# An antibody Fv against a Bacillaceae phycobilisome protein

The starting design is an antibody Fv that sits across helices and an acidic loop of a phycobilisome protein from Bacillaceae. All structures and outcomes here are computed rather than measured.

Target: MNLLEKEKIVEKLFVRFYEEYPDLERFGENGKKRTKEDINYHFQYMETAYSLLNKKVFHDYIIWLSEVLETRGVGRQLLYINLEWIAQELQVLDETEEIGFFLEILAEGMELIKSSNQGE

Starting design: VH: EVQLQQSGAELVKPGASVKLSCTASGFSSPSASIHWVKQRPEKGLEWIGRIYSYFKTAKYDPKFQDKATITADTSSNTAYLQLSSLTSEDTAVYYCAGGKFFSFAYWGQGTTLTVSS VL: DIQMTQSPASLSASVGETVTITCRASGNIDGKLAWYQQKQGKSPQLLVYNADNLFDGVPSRFSGSGSGTQYSLKINSLQPEDFGSYYCQHTLSLPPTFGGGTKLEIK

Predicted structure:
Amino acid sequence: MNLLEKEKIVEKLFVRFYEEYPDLERFGENGKKRTKEDINYHFQYMETAYSLLNKKVFHDYIIWLSEVLETRGVGRQLLYINLEWIAQELQVLDETEEIGFFLEILAEGMELIKSSNQGE
Amino acid sequence: EVQLQQSGAELVKPGASVKLSCTASGFSSPSASIHWVKQRPEKGLEWIGRIYSYFKTAKYDPKFQDKATITADTSSNTAYLQLSSLTSEDTAVYYCAGGKFFSFAYWGQGTTLTVSS
Amino acid sequence: DIQMTQSPASLSASVGETVTITCRASGNIDGKLAWYQQKQGKSPQLLVYNADNLFDGVPSRFSGSGSGTQYSLKINSLQPEDFGSYYCQHTLSLPPTFGGGTKLEIK
């Protein structure tokens, strides 16, 4: 994926998170740094899954991160929203095979988070 | 195994609209895209567009942007192709297809649409 | 958009012969090319993806090759069941356009 497009999406979503979820300020400046890092990690895991043609790379990452965020009191719902917003941004781009792959694993990741909530 | 089952043949008059369906079964992933392909005699295969049923968002070849509307019902694993303002140029076999991203490993059986006075 | 030019438009050959069908892309598609077989009255069937990977269950007498803008499908030792139409398709991006097709007739 083009580095400049990715950086624009990361910055846009970081700003959107703090506008729509102002309670995230309770985690301070370390929370802001982590939020931006997590968005970058979502892209890195998607790119790695694509390069290896292995969806499990992203699925396992999402399962793990979902549990970490729930345990730390951040909530797995914010991860779901993050994936949803990434998918929205990708859908306005010219669609390559890579973008199509990302959209599929984002949907699968969102369903994995949703299933975790229902199984509780 | 993945199977795509399409609705039956249609005979319609010019100017009308029609809605074709494609029901998927045996999916290992709920996120797979469904694509629609038109085939006229002597014209070969033309990609119309695709939908992700999870996001319910469609993209189209520009040639079909004003002709086709693709929708999905996730609860029934069904995608739809609606064709409007039908003319004789819309007489064709319509396939739904999916799998391996843009390399279509699975095809429906096809739906024959005839537009005739 | 990338346009696919396929040749020949029709081909006649005997059982046991080897044939080659070619496909040219209007721009580089980086090996993102699929081949399909369509028998009369039936849906297309995937033969090859990513230029040279045989799809499951496809006989080994079929092979794909090529890179950049030039791609080929080769059928060794033609069998009677190989009669039909063949299509290439680029799979790089939307729209994933098809070639015009090749009608293969067995003598």

Numbering is sequential along each chain. In heavy CDR-H2, Tyr52, Tyr54 and Phe55 cover a helical patch that includes target Ala87, Leu103, Ala107 and Met110, while Arg50 and Lys59 form salt bridges with target Glu95. Heavy CDR-H3 and the light chain gather around target Glu95, Thr96 and Glu97. Each design is compared with its parent, the best design so far.

## Target Glu97 and its surroundings

What follows from mutating light lysine 32 to phenylalanine, in CDR-L1? Predicted affinity falls sharply, and the parent stays. The lysine lies against target Glu97 and forms a salt bridge with it, whereas with phenylalanine the model cannot place the antibody reliably. A neutral ring probably leaves the carboxylate without a needed partner, though its bulk may also matter.

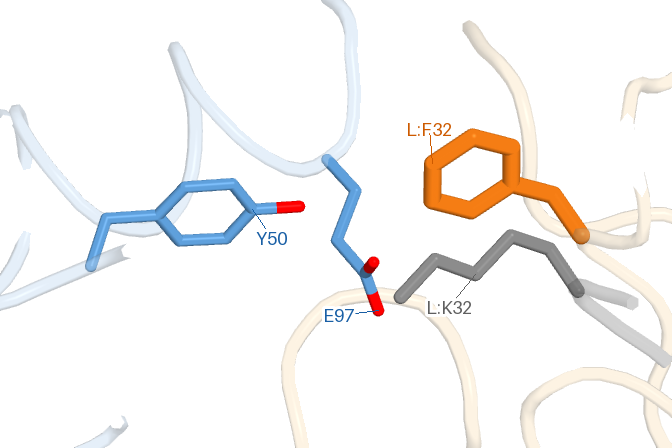
Light lysine 32 to phenylalanine near target Tyr50 and Glu97, with the old side chain gray, the new one orange and target residues blue. Here and below, any dashes link polar atoms that lie close in one sampled model; the description keeps to bonds found in a majority of the models.

How does heavy phenylalanine 101 to valine fare in CDR-H3? The calculation favors it, and this design becomes the parent. The ring touches target Glu97, Phe101 and Glu104. Valine keeps Glu97 and Phe101 but trades Glu104 for Gly100, and heavy Tyr52 settles against target Glu95. A smaller aliphatic group may fit this helix more easily than a ring.

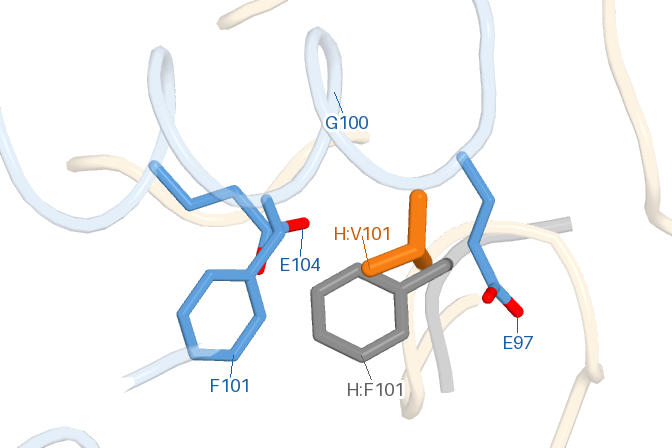
Heavy phenylalanine 101 to valine, with target Glu97, Gly100, Phe101 and Glu104.

## The second CDR of each chain

What does heavy tyrosine 52 to tryptophan do? Predicted affinity is essentially unchanged, so the parent stays. Tyrosine hydrogen-bonds to target Glu95 and the Gly100 backbone. Tryptophan loses those bonds but rests against Gly100, Leu103 and Glu104. Elsewhere, heavy Ser33 loses a hydrogen bond to target Glu104, heavy Lys59 loses its salt bridge with Glu95, and heavy Tyr54 reaches Glu111. The broader ring may offset the polar losses.

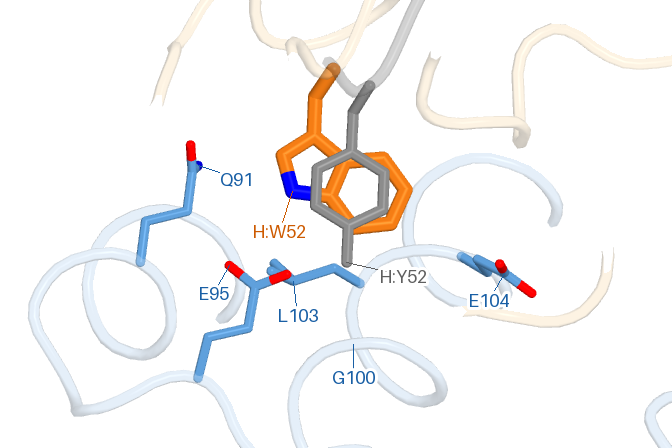
Heavy tyrosine 52 to tryptophan, with target Gln91, Glu95, Gly100, Leu103 and Glu104.

And light asparagine 50 to alanine? The mutation is predicted to be tolerated, without displacing the parent. Asparagine only grazes target Leu53 and Glu97, and alanine makes no lasting contact, so there seems to be little to lose.

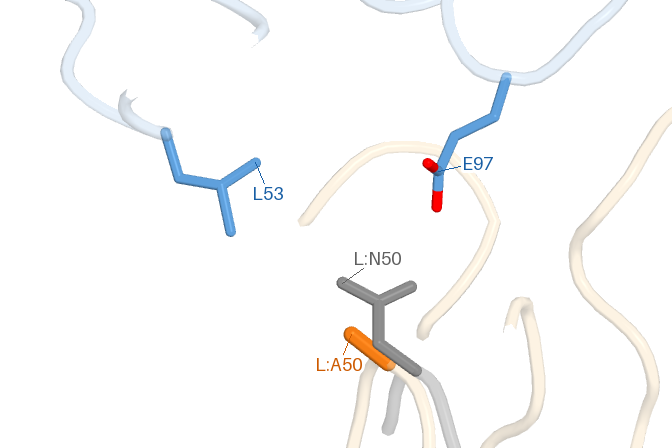
Light asparagine 50 to alanine, with target Leu53 and Glu97.

What comes of heavy phenylalanine 55 to tyrosine? This design is more likely to bind, by the model, and becomes the parent, carrying heavy Val101 with it. Phenylalanine lies against target Ala87, Leu103 and Ala107. Tyrosine keeps these contacts, extends to Gln91 and Met110, and hydrogen-bonds to the backbone of Leu103 and Ala107. Nearby, heavy Tyr54 gains contact with target Glu111, while heavy Tyr52 no longer presses against Glu95. The hydroxyl probably anchors the ring to the helix while preserving its hydrophobic fit.

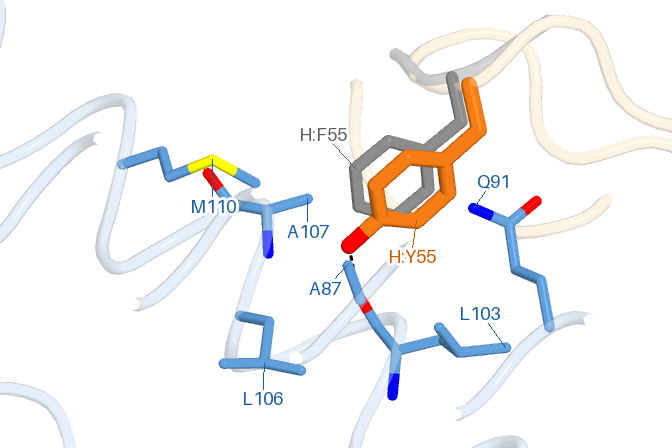
Heavy phenylalanine 55 to tyrosine, with target Ala87, Gln91, Leu103, Leu106, Ala107 and Met110.

## The rim of the interface

What is the effect of light leucine 92 to arginine, in CDR-L3? The calculation has no real preference, and the parent stays. Both residues hydrogen-bond to target Glu97 backbone to backbone. Although the loop is acidic, arginine finds no salt bridge.

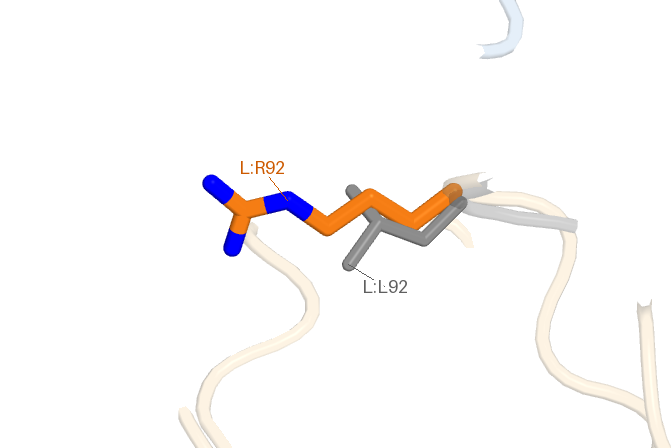
Light leucine 92 to arginine, with no target residue close enough to draw.

How does light leucine 92 to histidine compare? Predicted affinity holds level, leaving the parent in place. The main-chain bond to target Glu97 persists and the imidazole adds no contact, which suggests that the side chain has little part in the interface.

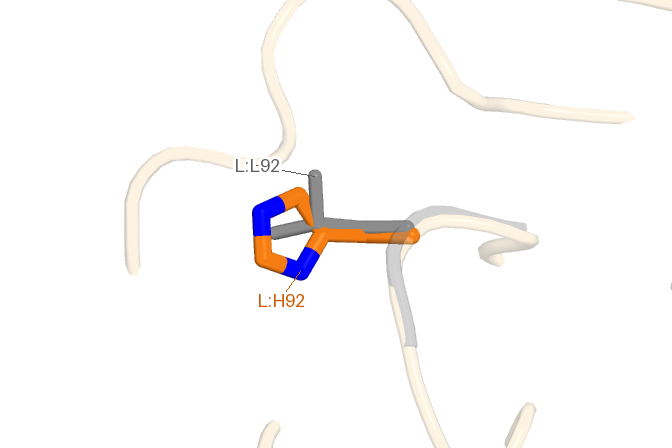
Light leucine 92 to histidine, with no target residue near enough to show.

What about heavy alanine 32 to serine, in CDR-H1? It is computed to be neutral and is not carried forward. Neither residue touches the target consistently, so the added hydroxyl has no steady partner there.

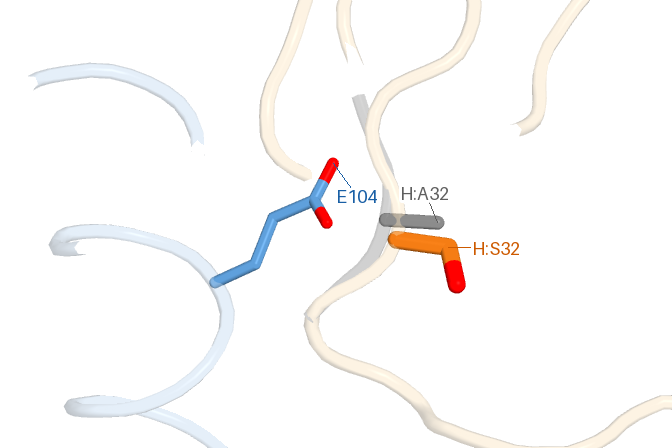
Heavy alanine 32 to serine, with target Glu104.

How does the model treat light serine 93 to alanine, in CDR-L3? It predicts that the mutation is tolerated, and the parent remains. Either small side chain rests against target Thr96, so the hydroxyl appears dispensable.

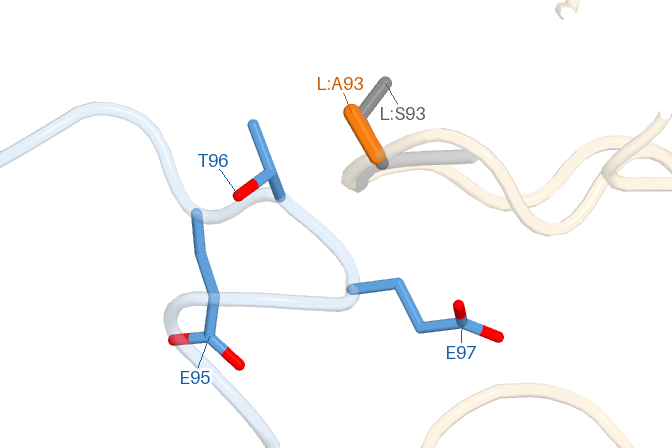
Light serine 93 to alanine, with target Glu95, Thr96 and Glu97.

What results from heavy serine 103 to asparagine, in CDR-H3? Predicted affinity hardly moves, and the parent is kept. Serine only brushes target Glu97, while the longer asparagine hydrogen-bonds to it. The new bond may merely replace one that these polar groups would make with water.

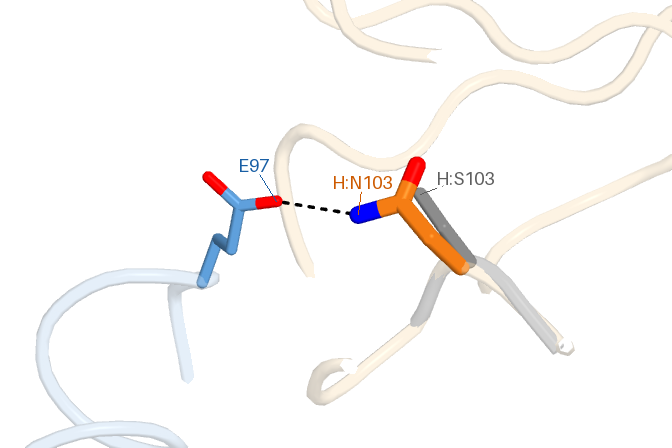
Heavy serine 103 to asparagine, with target Glu97.

## Helix-facing residues and CDR-L3

Where does heavy valine 101 to leucine lead? The design is about as likely to bind as its parent, by the model, so valine stays. Leucine keeps target Glu97 and Phe101 but exchanges Gly100 for Glu104, and heavy Tyr54 gains a hydrogen bond to target Glu111. Leucine thus touches the same residues as the original phenylalanine yet matches valine. Contacts alone do not explain this, and the site may simply suit aliphatic shapes better than a flat ring.

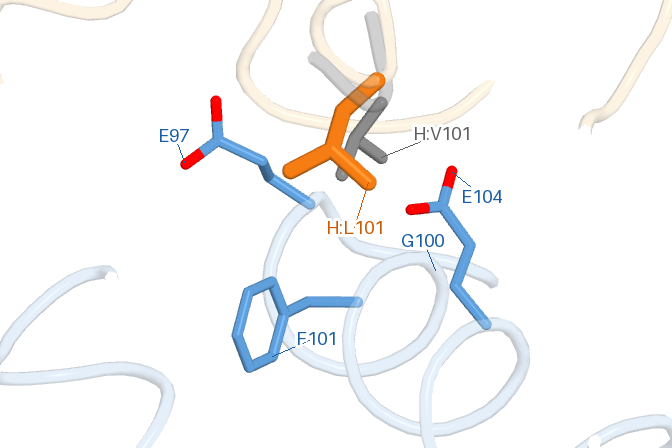
Heavy valine 101 to leucine, with target Glu97, Gly100, Phe101 and Glu104.

What happens with heavy tyrosine 52 to phenylalanine? The calculation neither favors nor disfavors it, and the parent stands. Removing the hydroxyl removes the hydrogen bonds to target Glu95 and the Gly100 backbone, while the ring lies against Gly100, Leu103 and Glu104. As with tryptophan, aromatic contact with the helix seems sufficient.

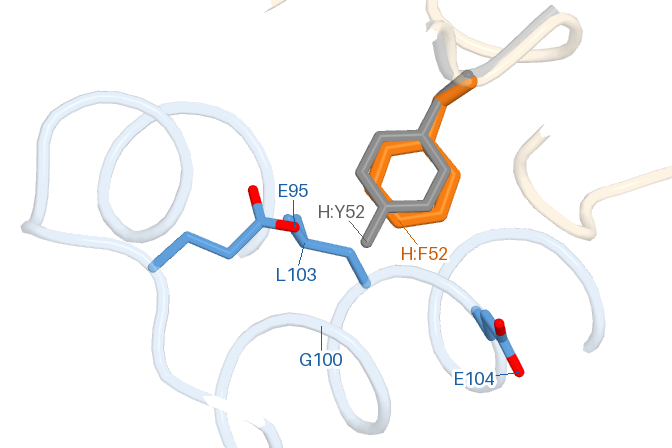
Heavy tyrosine 52 to phenylalanine, with target Glu95, Gly100, Leu103 and Glu104.

How does heavy serine 29 to asparagine turn out in CDR-H1? It is computed to make little difference and is not kept. Serine scarcely reaches target Glu108, whereas asparagine lies against it and forms a hydrogen bond. Water may compete for this bond too, and heavy Ser31 already engages that glutamate.

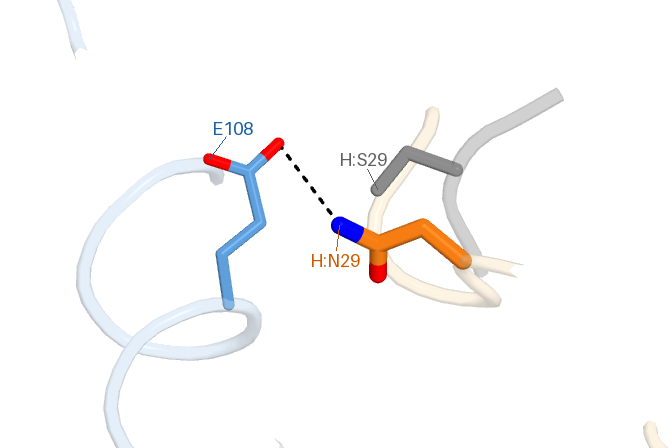
Heavy serine 29 to asparagine, with target Glu108.

What does light leucine 92 to tyrosine bring? Predicted affinity stays about the same, and so the parent is retained. The backbone bond to target Glu97 survives and the ring finds no partner, consistent with a position that acts through its main chain.

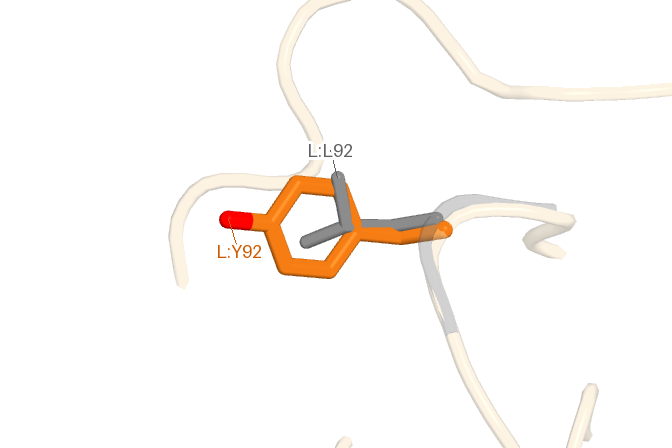
Light leucine 92 to tyrosine, with no target residue within drawing range.

## The resulting complex

The best design carries heavy phenylalanine 101 to valine and heavy phenylalanine 55 to tyrosine. The calculation strongly favors it over the start and models its interface with confidence.

Its sequence: VH: EVQLQQSGAELVKPGASVKLSCTASGFSSPSASIHWVKQRPEKGLEWIGRIYSYYKTAKYDPKFQDKATITADTSSNTAYLQLSSLTSEDTAVYYCAGGKVFSFAYWGQGTTLTVSS VL: DIQMTQSPASLSASVGETVTITCRASGNIDGKLAWYQQKQGKSPQLLVYNADNLFDGVPSRFSGSGSGTQYSLKINSLQPEDFGSYYCQHTLSLPPTFGGGTKLEIK

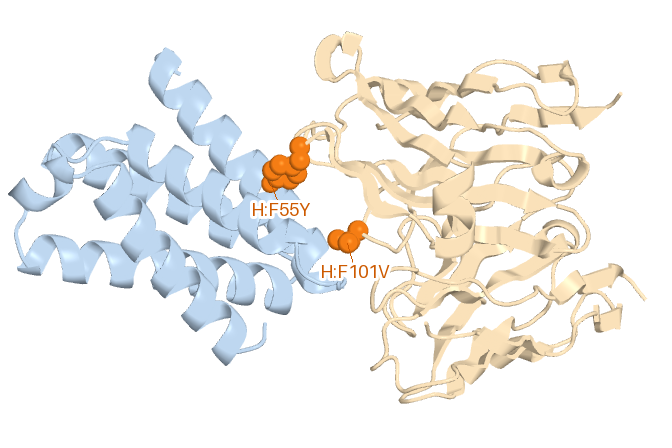
The whole final complex, with the target pale blue, the binder pale orange and the side chains that differ from the start as orange spheres.

## What the predictions favor

On the helices, the predictions favor tyrosine at heavy 55, combining a ring against target Ala87, Leu103, Ala107 and Met110 with hydrogen bonds to the backbone. Heavy 52 accepts any of the aromatic residues tried, and heavy 101 suits valine or leucine. Heavy Ser31, Tyr54 and Thr57 bond to target Glu108, Tyr80 and Gln91 respectively, though their importance is untested.

Around the acidic loop, the predictions favor keeping light Lys32, which pairs with target Glu97 and, in the final complex, hydrogen-bonds to target Tyr50. Heavy Arg50 and Lys59 supply positive charge to target Glu95, and heavy Phe102 lies along the loop, although none of these is mutated here. Light 92 and 94 hold the loop through their backbones, and position 92 tolerates very different side chains.

The predictions argue against phenylalanine at heavy 101 and, above all, at light 32. They give little reason to add hydrogen bonds to glutamates at the rim, or to vary side chains that make no steady contact with the target.